Target, a discoidin domain-containing protein from the Terrabacteria group (possibly a single domain of it): MNILDRANYSDVTISPQQDPEPQPRPNLALGKPATASTSAGSTPGLAVDGNVSTRWGSERTDDQWFQVDLGAPTSVRGVTMLWEAAYARSYALQVSDDGTSWRDVRSTTAGAGGVETVDFAPTTTRYVRMPGIQRATQYGYSLWEFQVH

Starting design, a 73-residue helical minibinder: DENFEKIMEEAKEKLTEKQLKFMFELMEKIAKSKDPEKEYQKARKYLRKNVKDEKMLGKFEKFLAIFMLYLQQ

This is the structural model for those sequences.
């Protein structure tokens, strides 16, 4: 018997535990133009392509950023990041109407990597950016996915 | 779901039967929890305490994070 067949999960349905009236959280960043301060062998578009096996990675300095152009003024209320092992200990989330004037909607010094969902008060914006402040590792920042909600 | 299925196929290729069963037990506990985020962080702490091989820890962390991502969708 194949060991994997004994661990068979083909009939297992995993559903999130939900309250009544769950709200879908569409990814507003999916397929949108993405840019970054640097890219180390991968492109920023790989963090917004919906493929959790592709990633963006930056050069190895603390002062790096990743951003997405939502294409139009859009109401946003959160960001979900799927971090590669090279995550940020400290970072901000910023919004902009023009891609040059930025304001913080959130910051943290307690980034933990893994999947991080950061909610904030709904705001209308065209651009969303994550500037890293301090890397948690010796490597650059790296994201498998960057989602906007 | 298609991305999740691809990730689970990758796990089958890279993990032993015991490791897969262990990961599914963690995932099930998270999915059934009234506070999945808290349970996810407990599972991460457990992994960091009990998995000493850094490459293997990275694989477990990735699979668990992807599961949590899809659970939030």
């Amino acid at each position: 018997m194949n060991i994997l067949d004994r661990a068979n999960y083909s009939d297992v349905t995993i559903s999130p535990q939900q309250d009544p009236e769950p709200q879908p959280r569409p990814n507003l960043a999916l397929g949108k133009p993405a840019t970054a301060s640097t890219s180390a062998g991968s492109t920023p578009g790989l963090a917004v392509d919906g493929n959790v096996s592709t990633r963006w990675g930056s050069e190895r300095t603390d002062d790096q950023w990743f951003q997405v152009d939502l294409g139009a003024p859009t109401s946003v209320r959160g960001v979900t990041m799927l971090w590669e092992a090279a995550y940020a200990r400290s970072y901000a989330l910023q919004v902009s109407d023009d891609g040059t004037s930025w304001r913080d909607v959130r910051s943290t010094t307690a980034g933990a990597g893994g999947v991080e969902t950061v909610d904030f008060a709904p705001t209308t914006t065209r651009y969303v950016r994550m500037p890293g402040i301090q890397r948690a590792t010796q490597y650059g920042y790296s994201l498998w996915e960057f989602q906007v909600h | 779901d298609e991305n999740f299925e691809k990730i689970m196929e990758e796990a089958k290729e890279k993990l032993t039967e015991k490791q897969l069963k262990f990961m599914f037990e963690l995932m099930e506990k998270i999915a059934k929890s009234k506070d999945p985020e808290k349970e996810y962080q407990k599972a991460r702490k457990y992994l960091r305490k009990n998995v000493k091989d850094e490459k293997m820890l990275g694989k477990f962390e990735k699979f668990l994070a992807i599961f949590m991502l899809y659970l939030q969708q």

The site combines target strands, including V115, T117, W144 and Q147, with loops at G50 to S53 and A112 to G114. The binder meets it mainly through helices 1, 3 and 4. All structures and binding effects are computed, not measured. Below, residues belong to the binder unless marked as the target's, and the working design is the best so far, initially the starting design.

The first mutant combines I7->R and F24->Y. I7 rests against target V52, and F24 grazes target A7. The mutant is predicted to bind far worse. In a shifted pose, R7 hydrogen-bonds to the target G50 backbone and Y24 meets target Y9 and V12, while A65 leaves target G114. Arginine may be a poor partner for a nonpolar valine, although either substitution could be responsible.

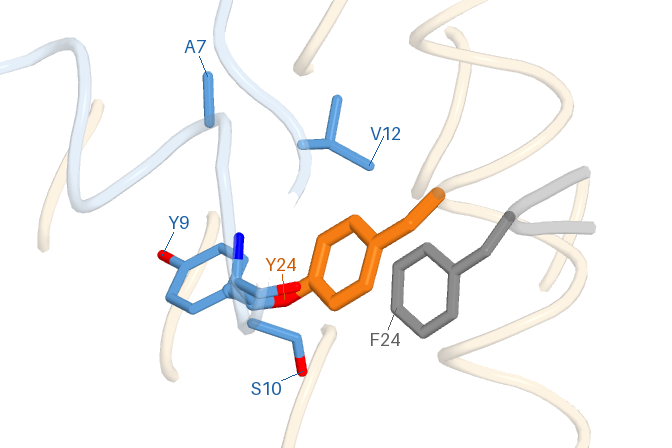
F24->Y near target A7, Y9, S10 and V12, with the old side chain gray, the new one orange and target residues blue. Only one of the repeated predictions is pictured each time, with dashes for its possible hydrogen bonds; the text goes by what most predictions agree on, which may be fewer bonds.

I7->V shortens the side chain against target V52, and K12->E alters a position with no stable contact. Judged against the working design, the predicted hold is neither firmer nor looser. V7 only brushes target V52, while E12 reaches target I3. A smaller nonpolar residue appears tolerable at position 7, unless the new contact masks a loss.

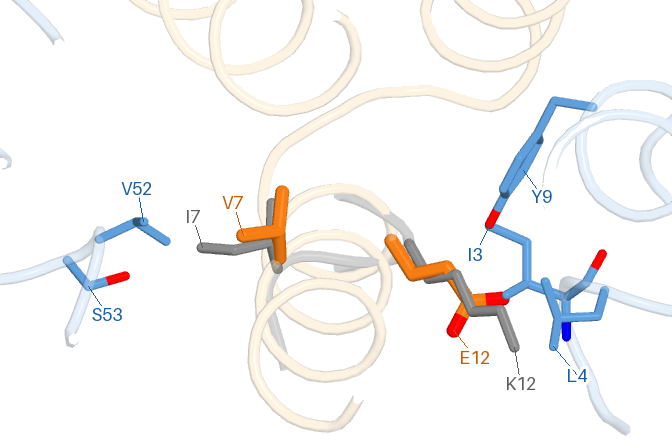
K12->E and I7->V near target I3, L4, Y9, V52 and S53.

K12->A is paired with R44->L, where R44 hydrogen-bonds to the target A112 backbone. The binder ends up binding far worse in the model. A12 and L44 only graze target I3 and A112, respectively, and R48 takes over the backbone bond as the pose moves. Leucine has no side-chain hydrogen-bond donor, a plausible cost that R48 may not repay.

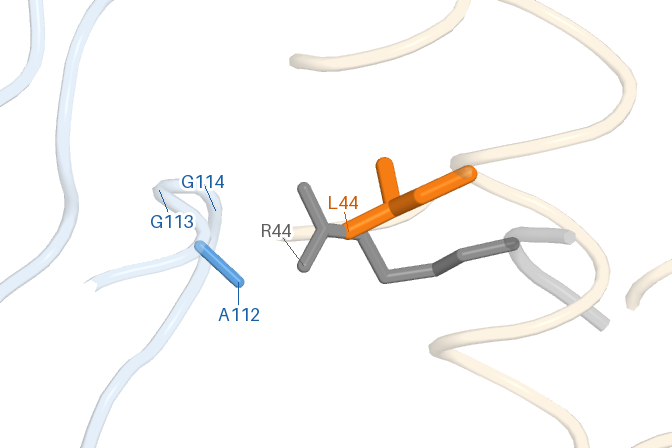
R44->L near target A112, G113 and G114.

The next substitutions are E17->W and Y40->V. E17 has no lasting contact, whereas Y40 lies against target V115 and hydrogen-bonds to its backbone. The computed effect is a far looser hold, with no reliable placement of the binder. Valine lacks both the reach and the hydroxyl of tyrosine, which may explain the loss.

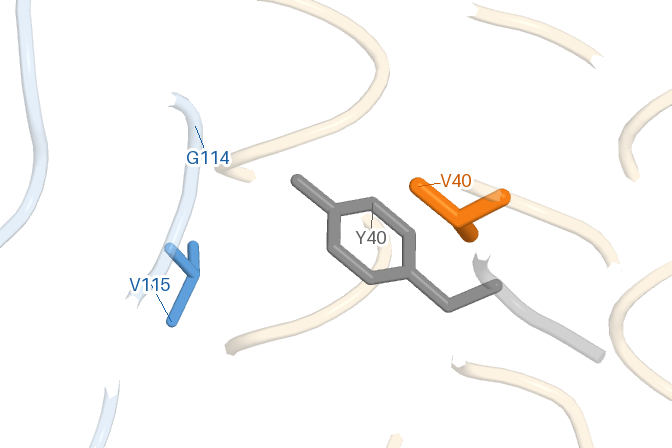
Y40->V near target G114 and V115.

K62->I and I66->L both fall in helix 4, where K62 lies against target W144 and I66 against target V52. Together they severely compromise predicted affinity, and the bound arrangement becomes uncertain. Lysine can lay its long chain and positive charge over an aromatic ring, an interaction isoleucine may not replace. Leucine's different shape could also contribute.

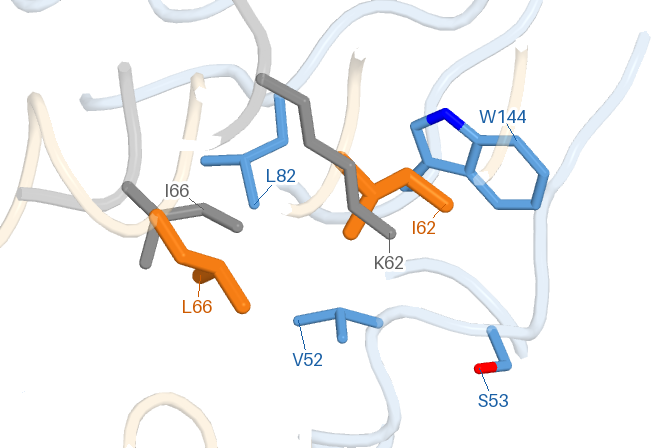
K62->I and I66->L near target V52, S53, L82 and W144.

K12->Y, at a position with no regular partner, accompanies A65->V, where alanine sits against target G114. This mutant is expected to bind far worse, and no dependable pose emerges. Packing against glycine brings a helix close to the target backbone, so valine may be too bulky.

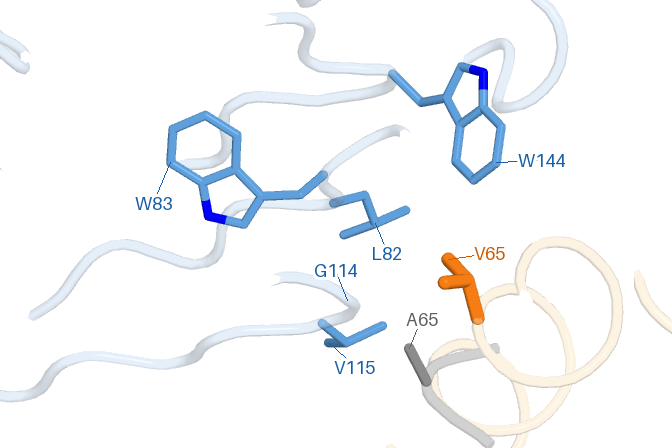
A65->V near target L82, W83, G114, V115 and W144.

K12->F is combined with F67->L, which replaces a ring resting on target I14. Relative to the working design, the modelled hold is looser. Neither new residue keeps a stable contact, although the shifted binder adds contacts with target V52 and V115. Losing the ring is a possible cause, but K12->F cannot be excluded.

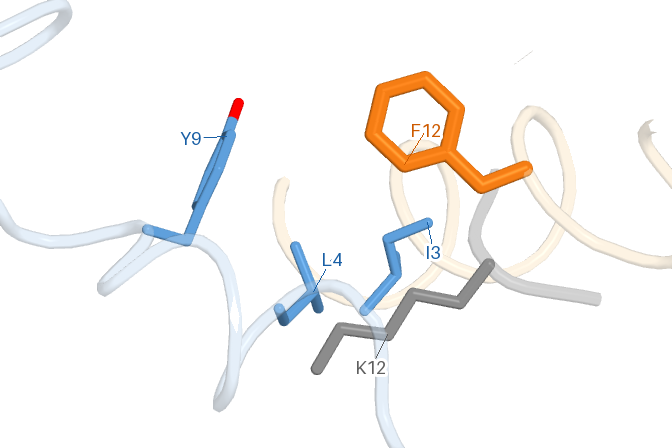
K12->F near target I3, L4 and Y9.

A65->V, opposite target G114, now comes with E17->K, at a position lacking steady contact. The binder ends up with far weaker predicted binding and cannot be placed with confidence. The same result with different partner substitutions strengthens the inference that position 65 has little spare room.

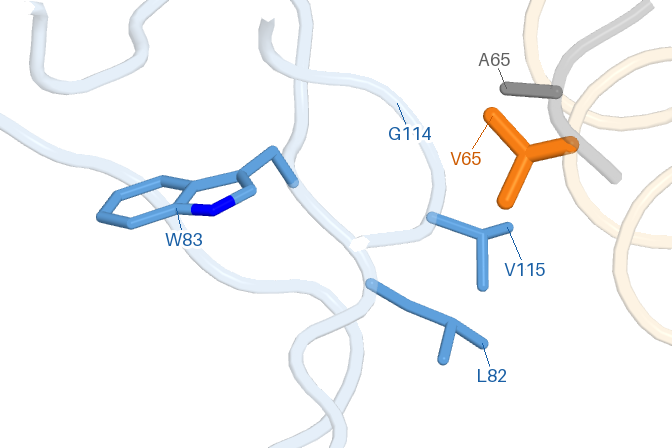
A65->V near target L82, W83, G114 and V115.

A31->G removes a methyl group that grazes target Q17, and R44->D replaces the hydrogen-bond donor to the target A112 backbone. The computed hold is far looser, and the pose is unresolved. Aspartate, like leucine, cannot donate that bond, and glycine may also destabilize helix 2.

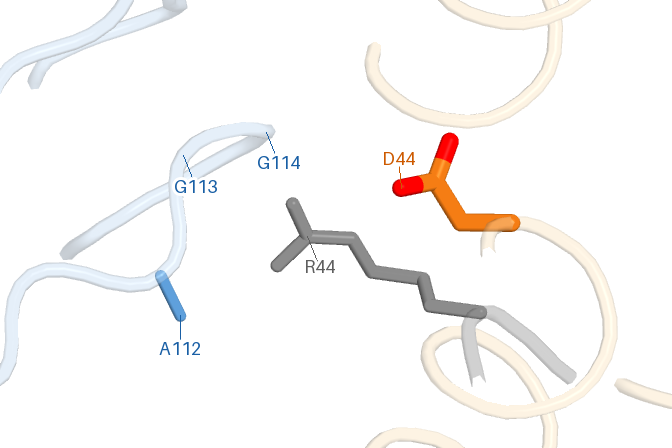
R44->D near target A112, G113 and G114.

L69->F and Y70->M alter neighbors in helix 4, where L69 contacts target V115 and Y70 skims target V52. The pair boosts predicted affinity, and this mutant becomes the working design. F69 spreads across target V52, T80, L82, V115, E145 and Q147, while M70 has no stable partner. In the adjusted pose, N3 also packs against target V52, and R44 adds a bond to the target G113 backbone. The broad ring probably covers the strand surface better than leucine, but its contribution is not isolated.

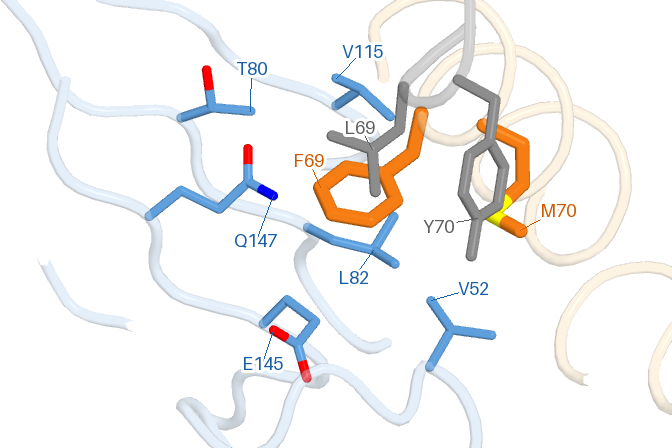
L69->F and Y70->M near target V52, T80, L82, V115, E145 and Q147.

I66->L changes a residue now touching target V52 and L82, and F69->L removes the ring from its broad patch. The mutant is predicted to bind worse. L66 keeps the same partners, but L69 retains only target V115. The reduced coverage, the altered branching at position 66, or both may account for the decline.

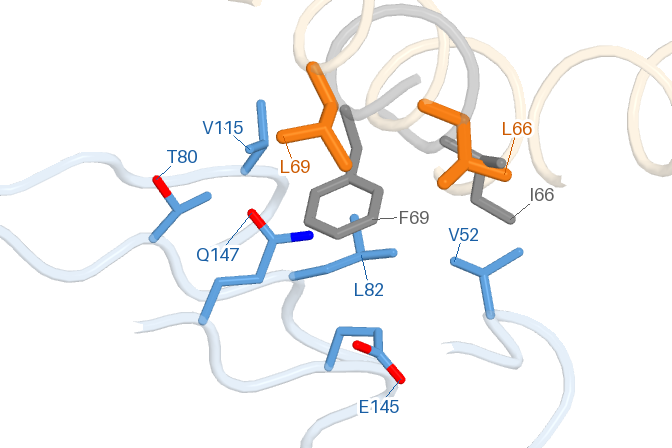
F69->L and I66->L near target V52, T80, L82, V115, E145 and Q147.

F24->L replaces a ring currently against target Y9, and I66->V trims the side chain on target V52 and L82. Compared with the working design, the expected hold is about the same. L24 moves to target I3, and V66 keeps only target V52. The contact between position 66 and target L82 thus seems dispensable.

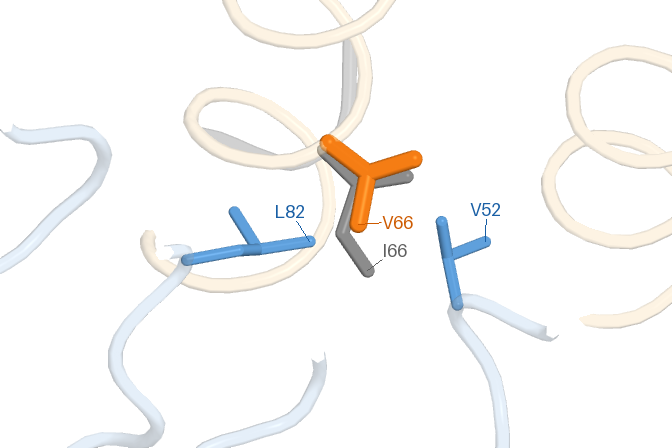
I66->V near target V52 and L82.

E28->K reverses a charge with no stable partner, and K62->G removes the side chain lying on target W144. The binder ends up binding worse in the prediction. Neither new residue contacts the target consistently. Glycine gives up the tryptophan contact and favors helices poorly, so it is a likely contributor.

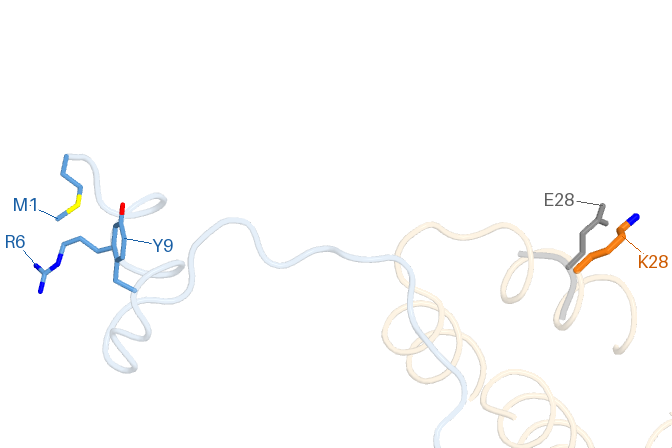
E28->K near target M1, R6 and Y9.

The next substitutions are F4->M and E28->D, at positions without steady target contact. The computed hold is tighter, and both are carried forward in the working design. The pose shifts, but neither new residue gains a lasting partner, so the contacts do not explain the improvement.

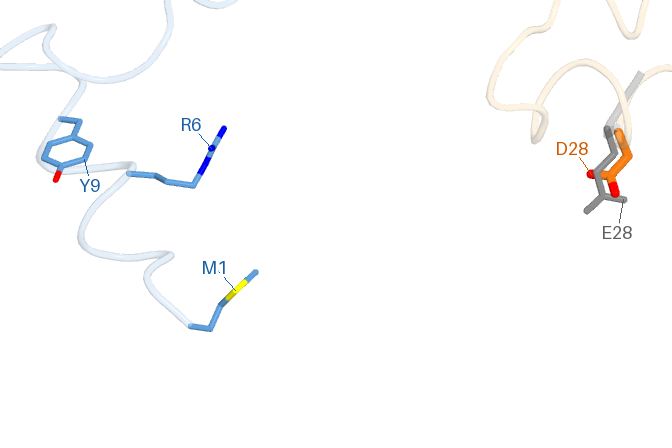
E28->D near target M1, R6 and Y9.

N3->K is paired with M56->I. N3 hydrogen-bonds to the backbone of target G50 and V52 and packs against the latter, while M56 has no regular partner. The substitutions compromise predicted affinity. Neither new residue engages the target steadily, and I66 loses target L82. The short amide of asparagine probably fits this loop better than a long, flexible lysine.

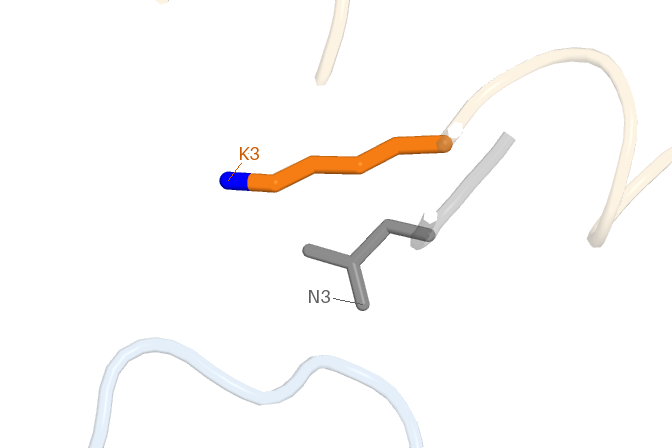
N3->K with the old binder overlaid on the new pose, where no target residue is close enough to be drawn.

K6->S shortens a residue that brushes target N51 and S53, and Y40->E replaces the tyrosine packed and hydrogen-bonded at target V115. This mutant is modelled to bind far worse. S6 still grazes target S53, but E40 has no stable contact. R44 also loses its bond to target G113, I66 leaves target L82, and F69 leaves target E145. As with valine, the result suggests that both the ring and the hydroxyl of Y40 may matter.

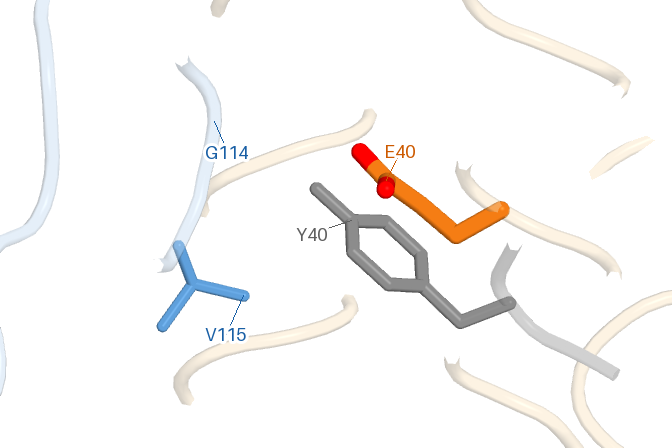
Y40->E near target G114 and V115.

N3->A removes the amide bonded to the target G50 and V52 backbone, and F69->Q puts a polar side chain on the patch around target L82 and V115. Against the working design, the predicted hold is far looser, with no trustworthy pose. Losing hydrogen bonds and nonpolar packing together is a likely cause, though their shares cannot be separated.

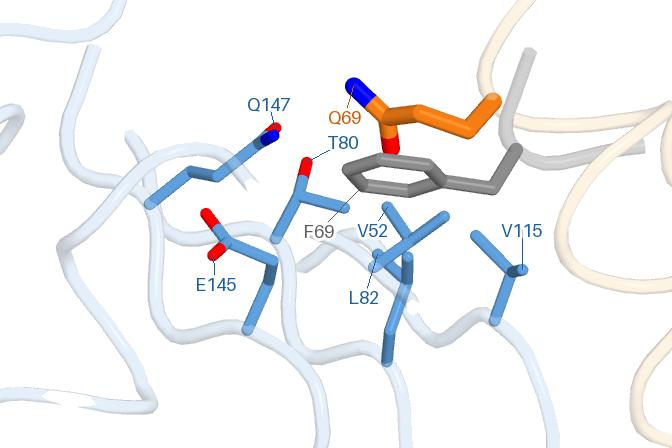
F69->Q near target V52, T80, L82, V115, E145 and Q147.

I66->T changes the residue on target V52 and L82, while F69->L again removes the ring from the strands. The binder is expected to bind about as well as before. T66 keeps only target V52, and L69 only target V115. The earlier mutant with L66 and L69 fared worse and differed from its own parent in the same positions, so position 66 may prefer the beta-branched shape shared by isoleucine, valine and threonine. That comparison is imperfect because M4 and D28 have since been added. F69 appears not to be essential here.

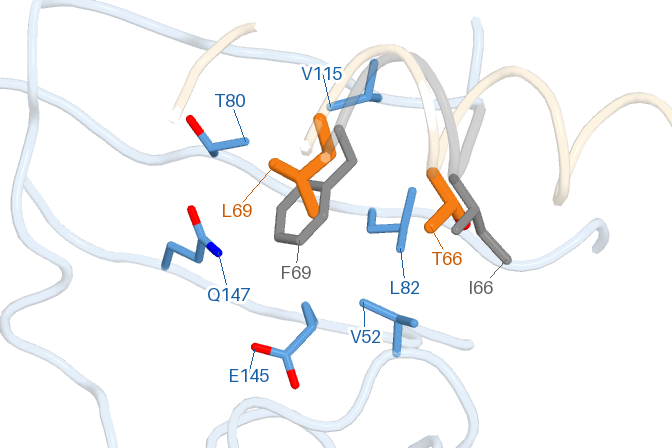
F69->L and I66->T near target V52, T80, L82, V115, E145 and Q147.

K21->Q, at a position with no consistent contact, accompanies K62->N, which replaces the lysine on target W144. The computed hold is far looser. Q21 remains unengaged, and N62 instead hydrogen-bonds to target E84 and the target A85 backbone. As the binder shifts, N3 loses its bond to target V52 and Y40 its packing on target V115. The new polar contacts apparently do not compensate for these losses.

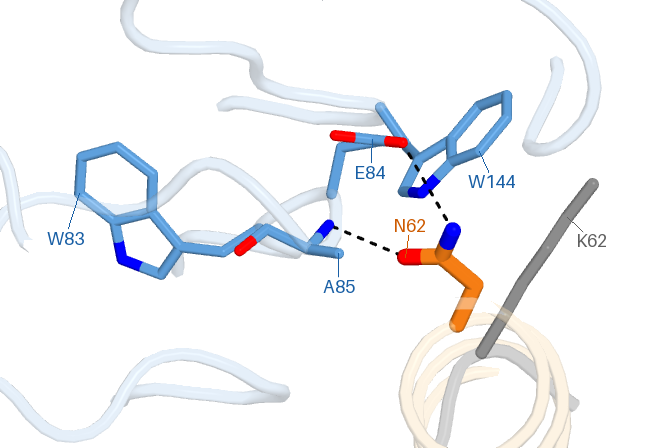
K62->N near target W83, E84, A85 and W144.

The best design overall carries F4->M, E28->D, L69->F and Y70->M. It is predicted to bind far better than the starting design, with a confidently modelled interface.

Final sequence: DENMEKIMEEAKEKLTEKQLKFMFELMDKIAKSKDPEKEYQKARKYLRKNVKDEKMLGKFEKFLAIFMFMLQQ

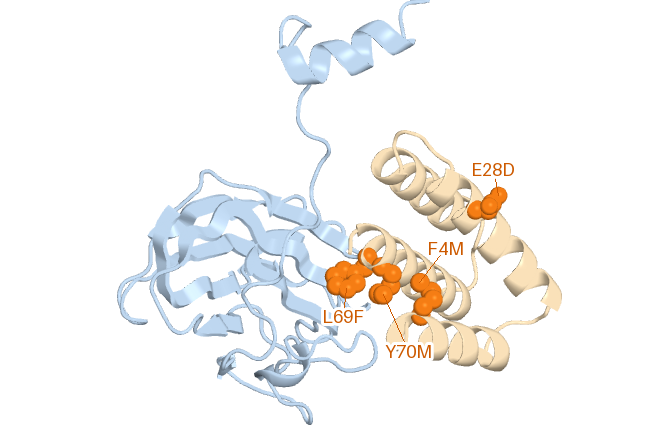
The final complex, with the target pale blue, the binder pale orange and the side chains that differ from the start as orange spheres.

The predictions favor a nonpolar center bordered by hydrogen bonds to the target backbone, although paired substitutions make each assignment an inference. The bonds come from an asparagine at position 3 (target G50 and V52), a tyrosine at 40 (target V115) and an arginine at 44 (target A112 and G113). Position 62 favors lysine against target W144, and position 65 a small alanine against target G114. Around target V52, position 7 suits isoleucine or valine, and position 66 a beta-branched residue. Position 69 favors a hydrophobic side chain, with phenylalanine covering the most surface and leucine sometimes sufficient. M68 on target V115 and Q73, bonded to target Q147, complete the interface but are untested. The predictions argue against removing the hydrogen-bond donors, replacing K62 or enlarging A65, and more tentatively against arginine at 7, leucine at 66 and glutamine at 69.